Engineer: The site on this target, a ribonuclease HI family protein, mixes polar loops and basic side chains with a small hydrophobic patch. How does an 88-residue minibinder cover that patch while repaying the cost of stripping water from its polar surroundings?

The target sequence is MKTTIYTDGACYPNPGIMGVGIVIEQNNKIIKEISKKLNRGTNNTAEYMAVIIALEEAKKMRISSIDLFIDSALVVGQLEYGYKINKPHLKELNDKVSDLRKEFKKVTIVRNERENNERADRLSKKAIFGP

The starting binder is QNESKLNRLERRIAERMAKKYPDLGDAEDLEDQLEDVIFNGKSSELPIAKALYDVMTEEEKEELLRQFKEDYGERGQEALRKFFRRFQ

Analyst: Every structure and outcome here is computed, with no laboratory measurement behind it. Each trial is compared with the template, the best design so far. Initially, the binder's second helix lies across the site, with Phe39 against target Ala73, Leu74 and Tyr83, while its first and fourth helices reach target Asn86.

Engineer: The changes I name are all in the binder. Should leucine in place of Asn7, proline in place of Asp32 and phenylalanine in place of Tyr72 be avoided?

Analyst: Together, yes: predicted binding drops sharply. Asn7 and Tyr72 hydrogen-bond to target Asn86, which their replacements' side chains cannot do, and proline may distort the second helix. No reliable pose emerges to test either explanation.

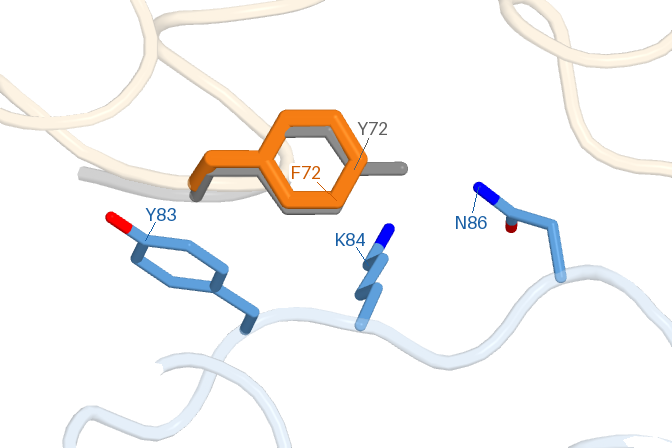
Phenylalanine in place of Tyr72 near target Tyr83, Lys84 and Asn86, with old side chains gray, new ones orange and target residues blue. These views use one predicted model apiece and draw its polar contacts as dashes; the text counts only contacts that most of the models share.

Engineer: How would you classify lysine in place of Leu6 with tyrosine in place of Asp32?

Analyst: Affinity-reducing, by prediction. Tyr32 still rests against target Thr42, and position 6 remains peripheral. Binder Asp71 gains a salt bridge to target Lys84, but Ser4, Asn7 and Tyr72 lose their hydrogen bonds to target Asn86, probably the greater cost.

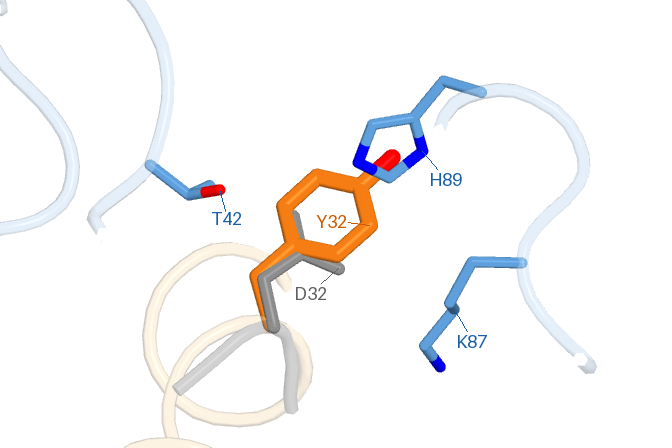
Tyrosine in place of Asp32, with target Thr42, Lys87 and His89.

Engineer: Is predicted binding increased, decreased or unchanged by glutamine in place of Asn7, isoleucine in place of Asp29 and isoleucine in place of Asp71?

Analyst: Greatly decreased. In the template, Asp29 meets target Pro15, Asn7 and Asp71 bond to target Asn86, and Asp71 pairs backbones with target Lys84. Disturbing that polar network may matter, but the variant's placement is too uncertain to tell.

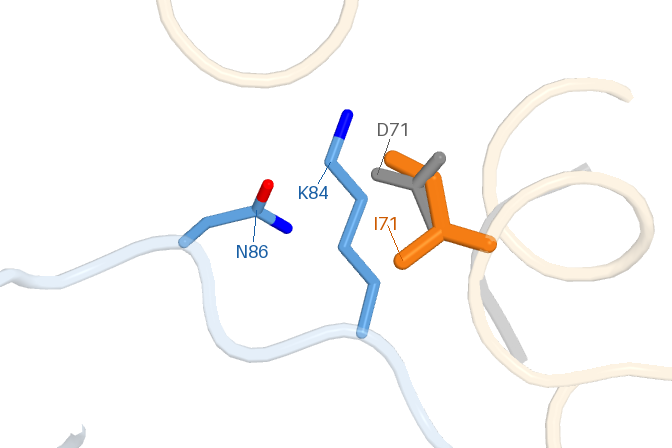
Isoleucine in place of Asp71, overlaid on the earlier pose beside target Lys84 and Asn86.

Engineer: How does glutamate in place of Asp32, with methionine in place of Tyr72, change affinity?

Analyst: It probably raises it, by the prediction, and this becomes the template. Where Asp32 lay against target Thr42, the longer Glu32 reaches a hydrogen bond with target His89. Met72 gives up the bond to target Asn86, but its flexible, nonpolar chain stays against target Tyr83. Binder Asn7 and Glu10 also engage target Lys87, and binder Lys42 bonds to target Asn43. Neither change can claim the gain alone.

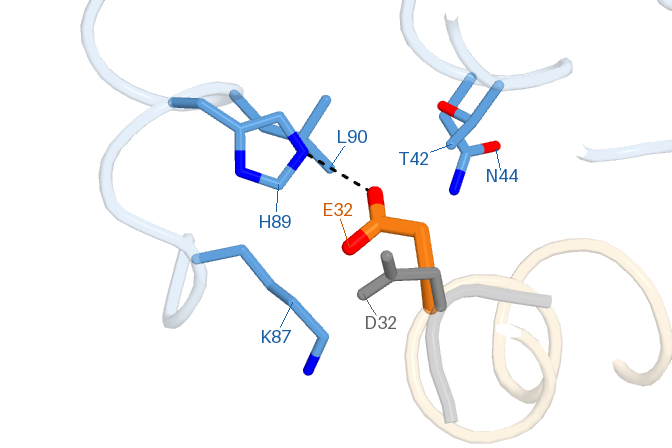
Glutamate in place of Asp32, with target Thr42, Asn44, Lys87, His89 and Leu90.

Engineer: Does asparagine in place of Leu6, with aspartate in place of Glu35, do anything to binding?

Analyst: Yes, it is predicted to weaken it greatly. Position 6 loses only a glancing contact with target Asn86, position 35 still touches target Leu74, and binder Glu31 gains a salt bridge to target Lys87. The contacts don't explain this, though both new residues favor helices less than the old.

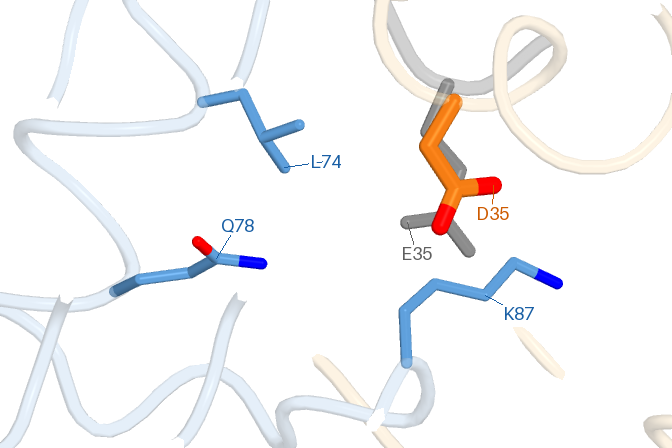
Aspartate in place of Glu35, with target Leu74, Gln78 and Lys87.

Engineer: Should we avoid proline in place of Ser4, alanine in place of Glu10 and proline in place of Gln33?

Analyst: As a set, yes: modelled binding falls steeply. Pro4 cannot keep serine's hydrogen bond to target Asn86, Ala10 loses the salt bridge to target Lys87, and Pro33 loses the bond to the backbone of target Asn14. The binder shifts, drawing Phe39 away from target Ala73.

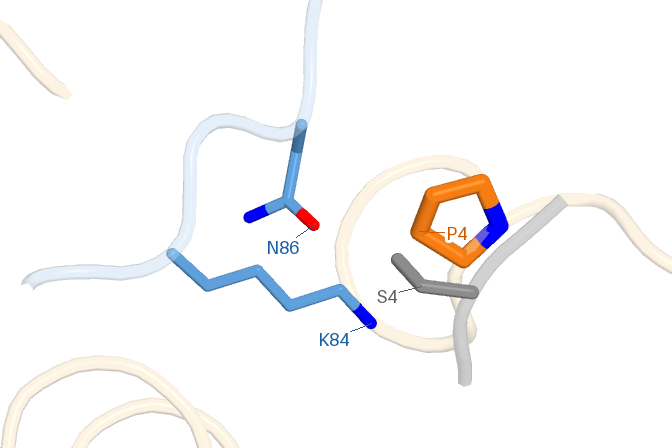
Proline in place of Ser4, with target Lys84 and Asn86.

Engineer: Classify proline in place of Ser4 with aspartate in place of Glu32.

Analyst: Neutral in the prediction, so the template stays. Pro4 touches target Asn86 without bonding, and Asp32 falls short of bonding to target His89. Both bonds seem dispensable, which hints that Met72 contributed to the earlier gain and that Pro4 was not the main problem in the previous trial.

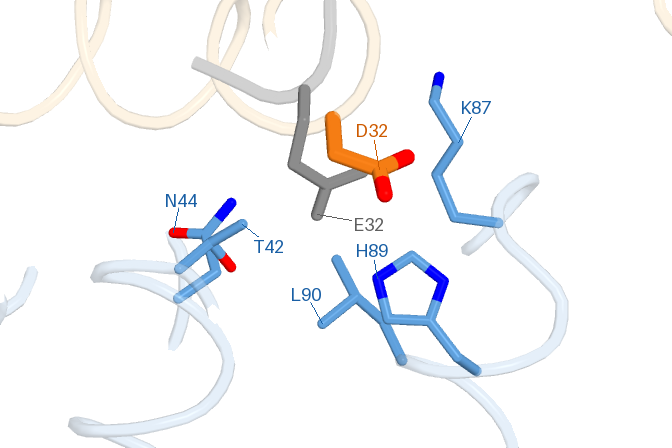
Aspartate in place of Glu32, with target Thr42, Asn44, Lys87, His89 and Leu90.

Engineer: Which way does binding move with serine in place of Asp36, aspartate in place of Asn40 and glutamine in place of Lys42?

Analyst: Predicted binding increases, and all three are carried forward in the template. Asn40 bonded to the backbone of target Ala73. Asp40 also bonds to target Ser72 and the backbone of Leu74, and forms a salt bridge with target Arg111. A carboxylate suits backbone amides exposed at a helix's start. Ser36 keeps the bond to target Asn43. Gln42 gives up lysine's links to target Asn43 and Glu47, but no longer holds a positive charge against target Arg114. Better charge matching is a plausible cause.

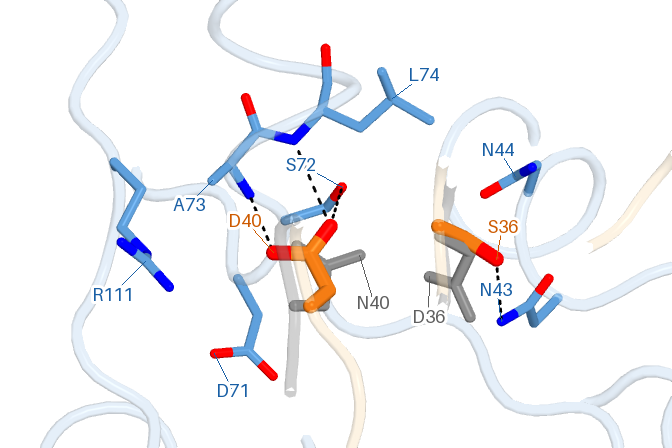
Aspartate in place of Asn40 and serine in place of Asp36, with target Asn43, Ser72, Ala73, Leu74 and Arg111.

Engineer: How do glycine in place of Ser36, alanine in place of Gln42 and isoleucine in place of Arg75 change affinity?

Analyst: They probably lower it, as modelled. Gly36 loses the bond to target Asn43, Ala42 no longer reaches target Arg114, and Ile75 only grazes target Tyr83, where arginine lay along both Tyr81 and Tyr83. Binder Asp40 also loosens, and new hydrogen bonds elsewhere apparently don't compensate.

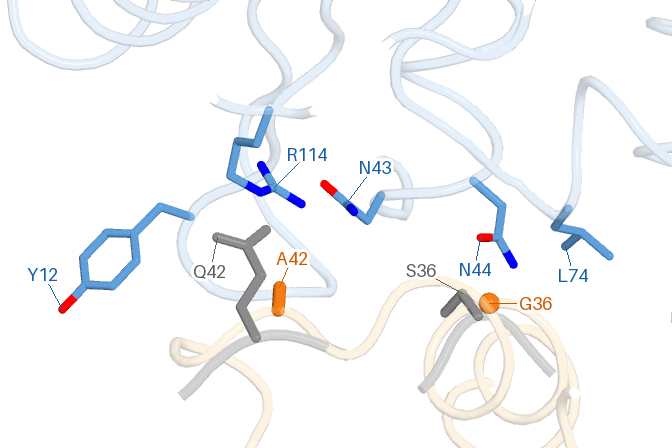
Glycine in place of Ser36 and alanine in place of Gln42, with target Asn43, Asn44, Leu74 and Arg114.

Engineer: Do phenylalanine in place of Gln1, leucine in place of Glu32 and tyrosine in place of Gln42 affect binding at all?

Analyst: Not really; the prediction is neutral, and they aren't kept. Phe1 spreads over the target around Pro88, which glutamine only brushed. Tyr42 trades target Arg114 for Asn43 and a bond to Glu47, while Leu32 loses the bond to target His89. Gains and losses may cancel.

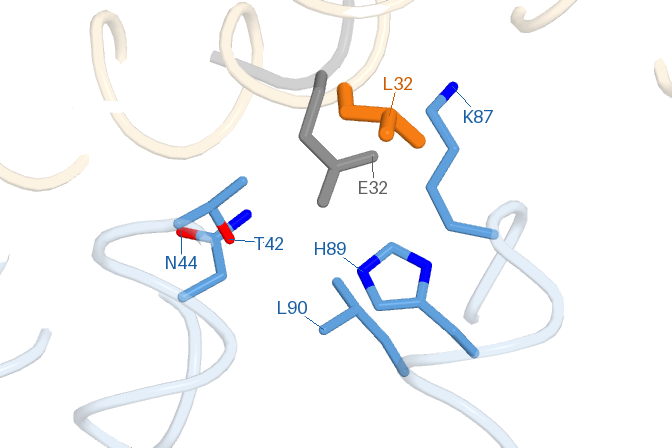
Leucine in place of Glu32, with target Thr42, Asn44, Lys87, His89 and Leu90.

Engineer: Should glutamate in place of Asp29, glutamine in place of Glu32 and phenylalanine in place of Arg75 be avoided?

Analyst: In combination, yes: expected binding drops heavily, although Glu29 adds a salt bridge to target Arg40. Gln32 touches target His89 without bonding, and Phe75 largely leaves target Tyr81 and Tyr83. Since position 32 has shed that bond harmlessly before, losing arginine's long reach is the stronger suspect.

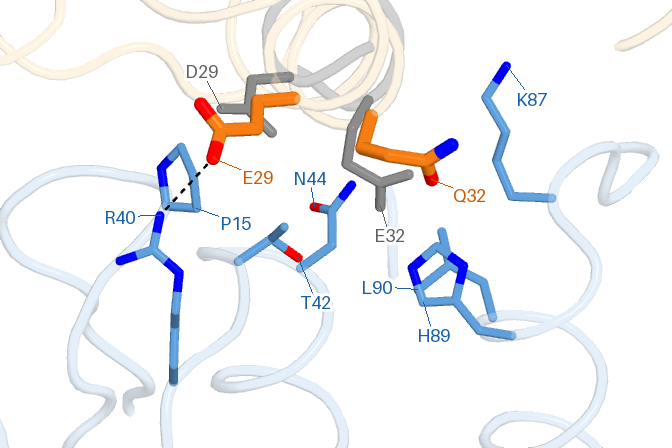
Glutamine in place of Glu32 and glutamate in place of Asp29, with target Pro15, Arg40, Thr42 and His89.

Engineer: Classify tryptophan in place of Glu35, tyrosine in place of Phe39 and methionine in place of Gln42.

Analyst: Strongly affinity-reducing, by prediction, with no dependable pose. Glu35 and Phe39 share target Leu74 in the template, so a bulky indole and an added hydroxyl might crowd that patch. Any effect of Met42 on the contact with target Arg114 is unresolved.

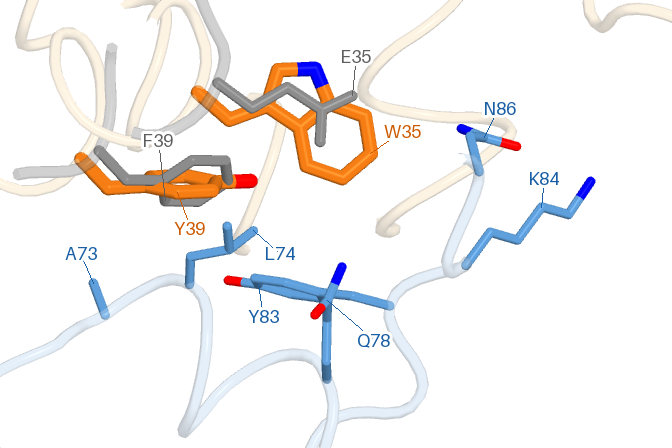
Tyrosine in place of Phe39 and tryptophan in place of Glu35, with target Ala73, Leu74, Gln78 and Tyr83.

Engineer: Is binding increased, decreased or unchanged with asparagine in place of Asp29, proline in place of Asp40 and leucine in place of Gln42?

Analyst: Sharply decreased in the prediction. Asn29 keeps target Pro15, and Leu42 keeps target Arg114 while adding target Asp71. Pro40, however, forfeits aspartate's hydrogen bonds and salt bridge, only skimming target Arg111. That seems the likeliest cause.

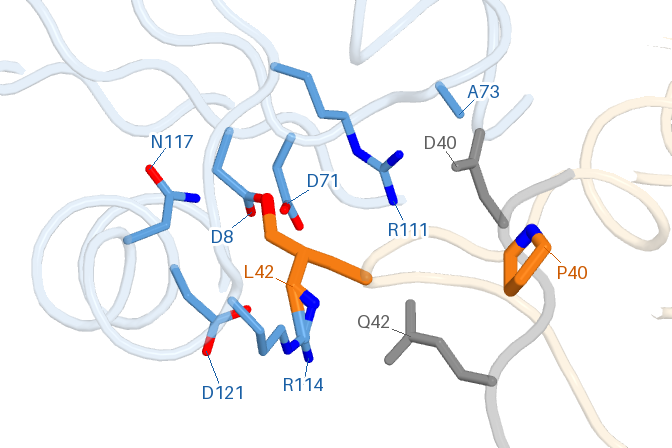
Proline in place of Asp40 and leucine in place of Gln42, with target Asp71, Ala73, Arg111 and Arg114.

Engineer: How do leucine in place of Glu31, aspartate in place of Glu32 and leucine in place of Glu35 change affinity?

Analyst: Modelling suggests they lower it greatly, leaving no trustworthy pose. Asp32 was tolerated earlier, so suspicion falls on the leucines. Glu31 sits near target Lys87 and Glu35 against target Leu74; removing their charges may suit this basic neighborhood poorly.

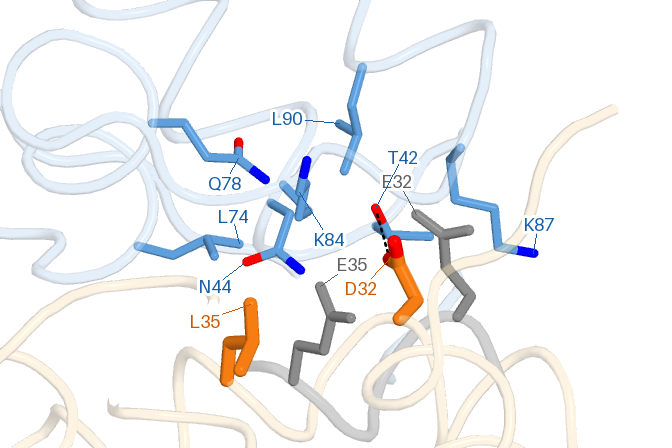
Aspartate in place of Glu32 and leucine in place of Glu35, with target Thr42, Leu74, Lys84 and Lys87.

Engineer: Do proline in place of Ser36, aspartate in place of Phe39 and asparagine in place of Glu45 do anything to binding?

Analyst: Yes, predicted binding weakens greatly and the binder moves. Asp39 abandons the hydrophobic patch for a salt bridge with target Lys87, Pro36 leaves target Asn43 for Asn14 and Pro15, and Asn45 loses an already faint contact. Lost nonpolar burial and a strained helix could both contribute.

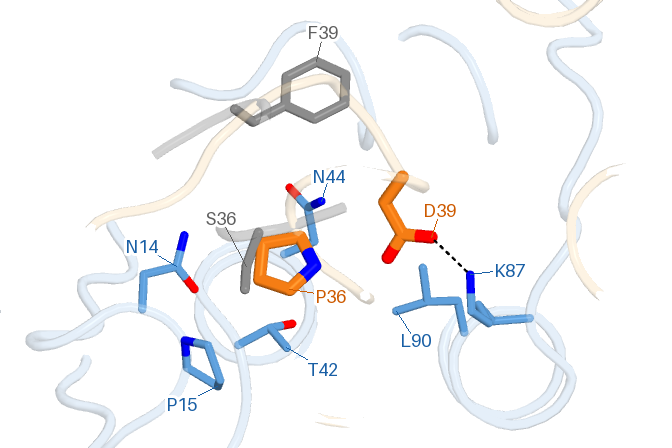
Aspartate in place of Phe39 and proline in place of Ser36, with the old binder overlaid on the new pose near target Asn14, Pro15 and Lys87.

Engineer: Should threonine in place of Asp26 and glutamate in place of Lys82 be avoided?

Analyst: Not necessarily; they are predicted to be neutral, and the template stands. Neither position holds a lasting contact with the target, before or after.

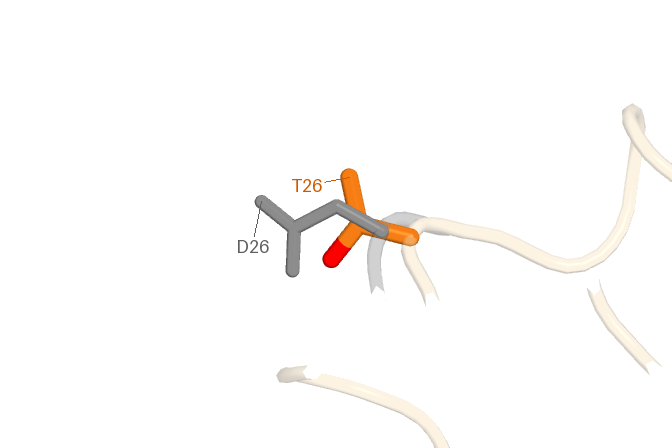
Threonine in place of Asp26, with no target residue close enough to draw.

Engineer: Classify glutamine in place of Glu32 with asparagine in place of Asp40.

Analyst: Affinity-reducing, as computed. Gln32 exchanges its bond to target His89 for a backbone bond to target Asn44. Asn40 keeps only the bond to target Ala73, losing Ser72, Leu74 and Arg111. An amide has similar size but no charge, so this suggests the carboxylate at position 40 matters, though it isn't isolated.

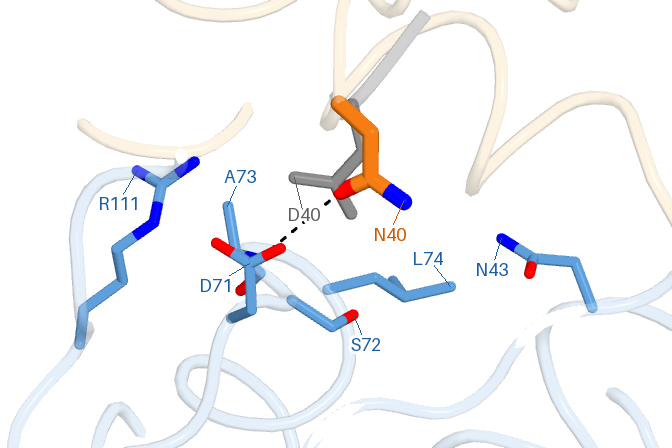
Asparagine in place of Asp40, with target Ser72, Ala73, Leu74 and Arg111.

Engineer: Which way does binding go with alanine in place of Leu6, aspartate in place of Glu35 and leucine in place of Ser36?

Analyst: Far down, in the prediction, with no credible placement. Leucine's side chain cannot replace serine's bond to target Asn43. Changing Leu6 near target Asn86 while shortening Glu35 beside target Leu74 also fared badly before, so blame stays unassigned.

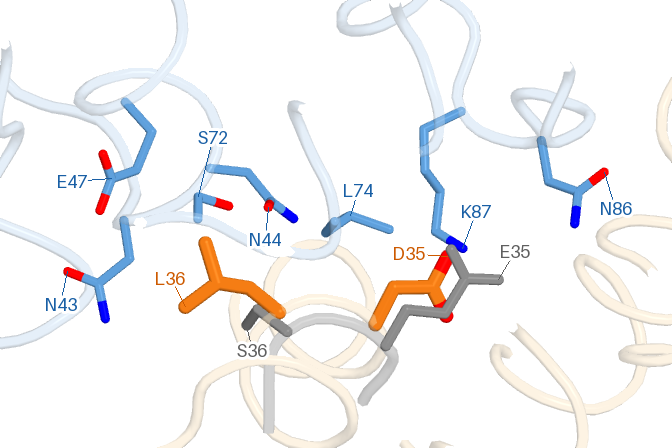
Leucine in place of Ser36 and aspartate in place of Glu35, with target Asn43, Asn44, Leu74 and Lys87.

Engineer: How do aspartate in place of Glu10, glutamate in place of Gln33 and lysine in place of Phe39 change affinity?

Analyst: They are expected to lower it greatly, and the pose is unresolved. Asp10 may fall short of target Lys87, Glu33 lacks the amide that could donate to target Asn14's backbone, and Lys39 would bring charge to the hydrophobic patch.

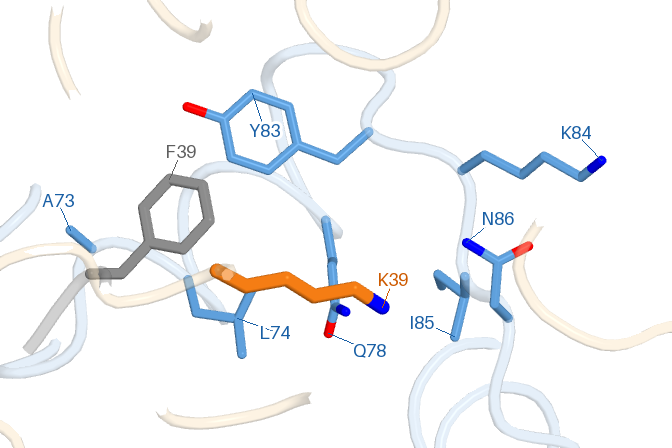
Lysine in place of Phe39, overlaid on the earlier pose near target Ala73, Leu74 and Tyr83.

Engineer: Which design comes out best overall?

Analyst: The template carrying Glu32, Ser36, Asp40, Gln42 and Met72, which has a confidently modelled interface and is predicted to bind far better than the start.

Its sequence is QNESKLNRLERRIAERMAKKYPDLGDAEDLEEQLESVIFDGQSSELPIAKALYDVMTEEEKEELLRQFKEDMGERGQEALRKFFRRFQ

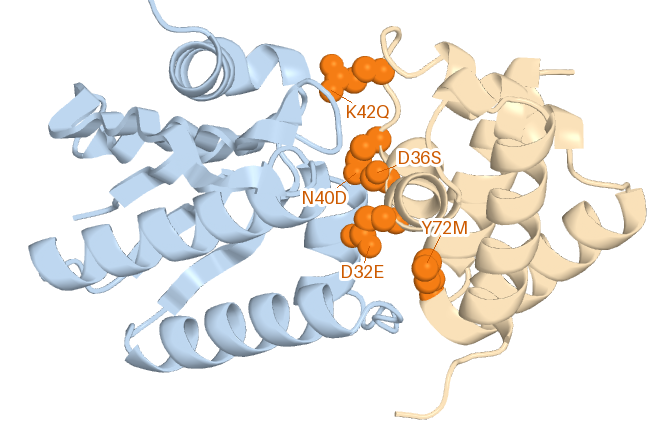
The final complex, with the target pale blue, the binder pale orange and side chains differing from the start as orange spheres.

Engineer: What does this target want from a binder?

Analyst: Changes came in groups, so single positions are inferences. The predictions favor phenylalanine at binder position 39 on target Ala73, Leu74 and Tyr83, flanked by Glu35, Met72 and the long Arg75. They favor aspartate at 40 facing target Ser72, the neighboring backbone and Arg111, a small polar residue at 36 for target Asn43, and an uncharged one at 42 beside target Arg114. Binder Gln33 holds target Asn14, while Asn7, Glu10 and Asp71 hold the target loop from Lys84 to Lys87. Positions 4, 26, 32 and 82 allow some variation. The predictions argue against proline in the second helix, charge at 39, replacing Glu35 or Arg75, and trading away those polar anchors for hydrophobic side chains.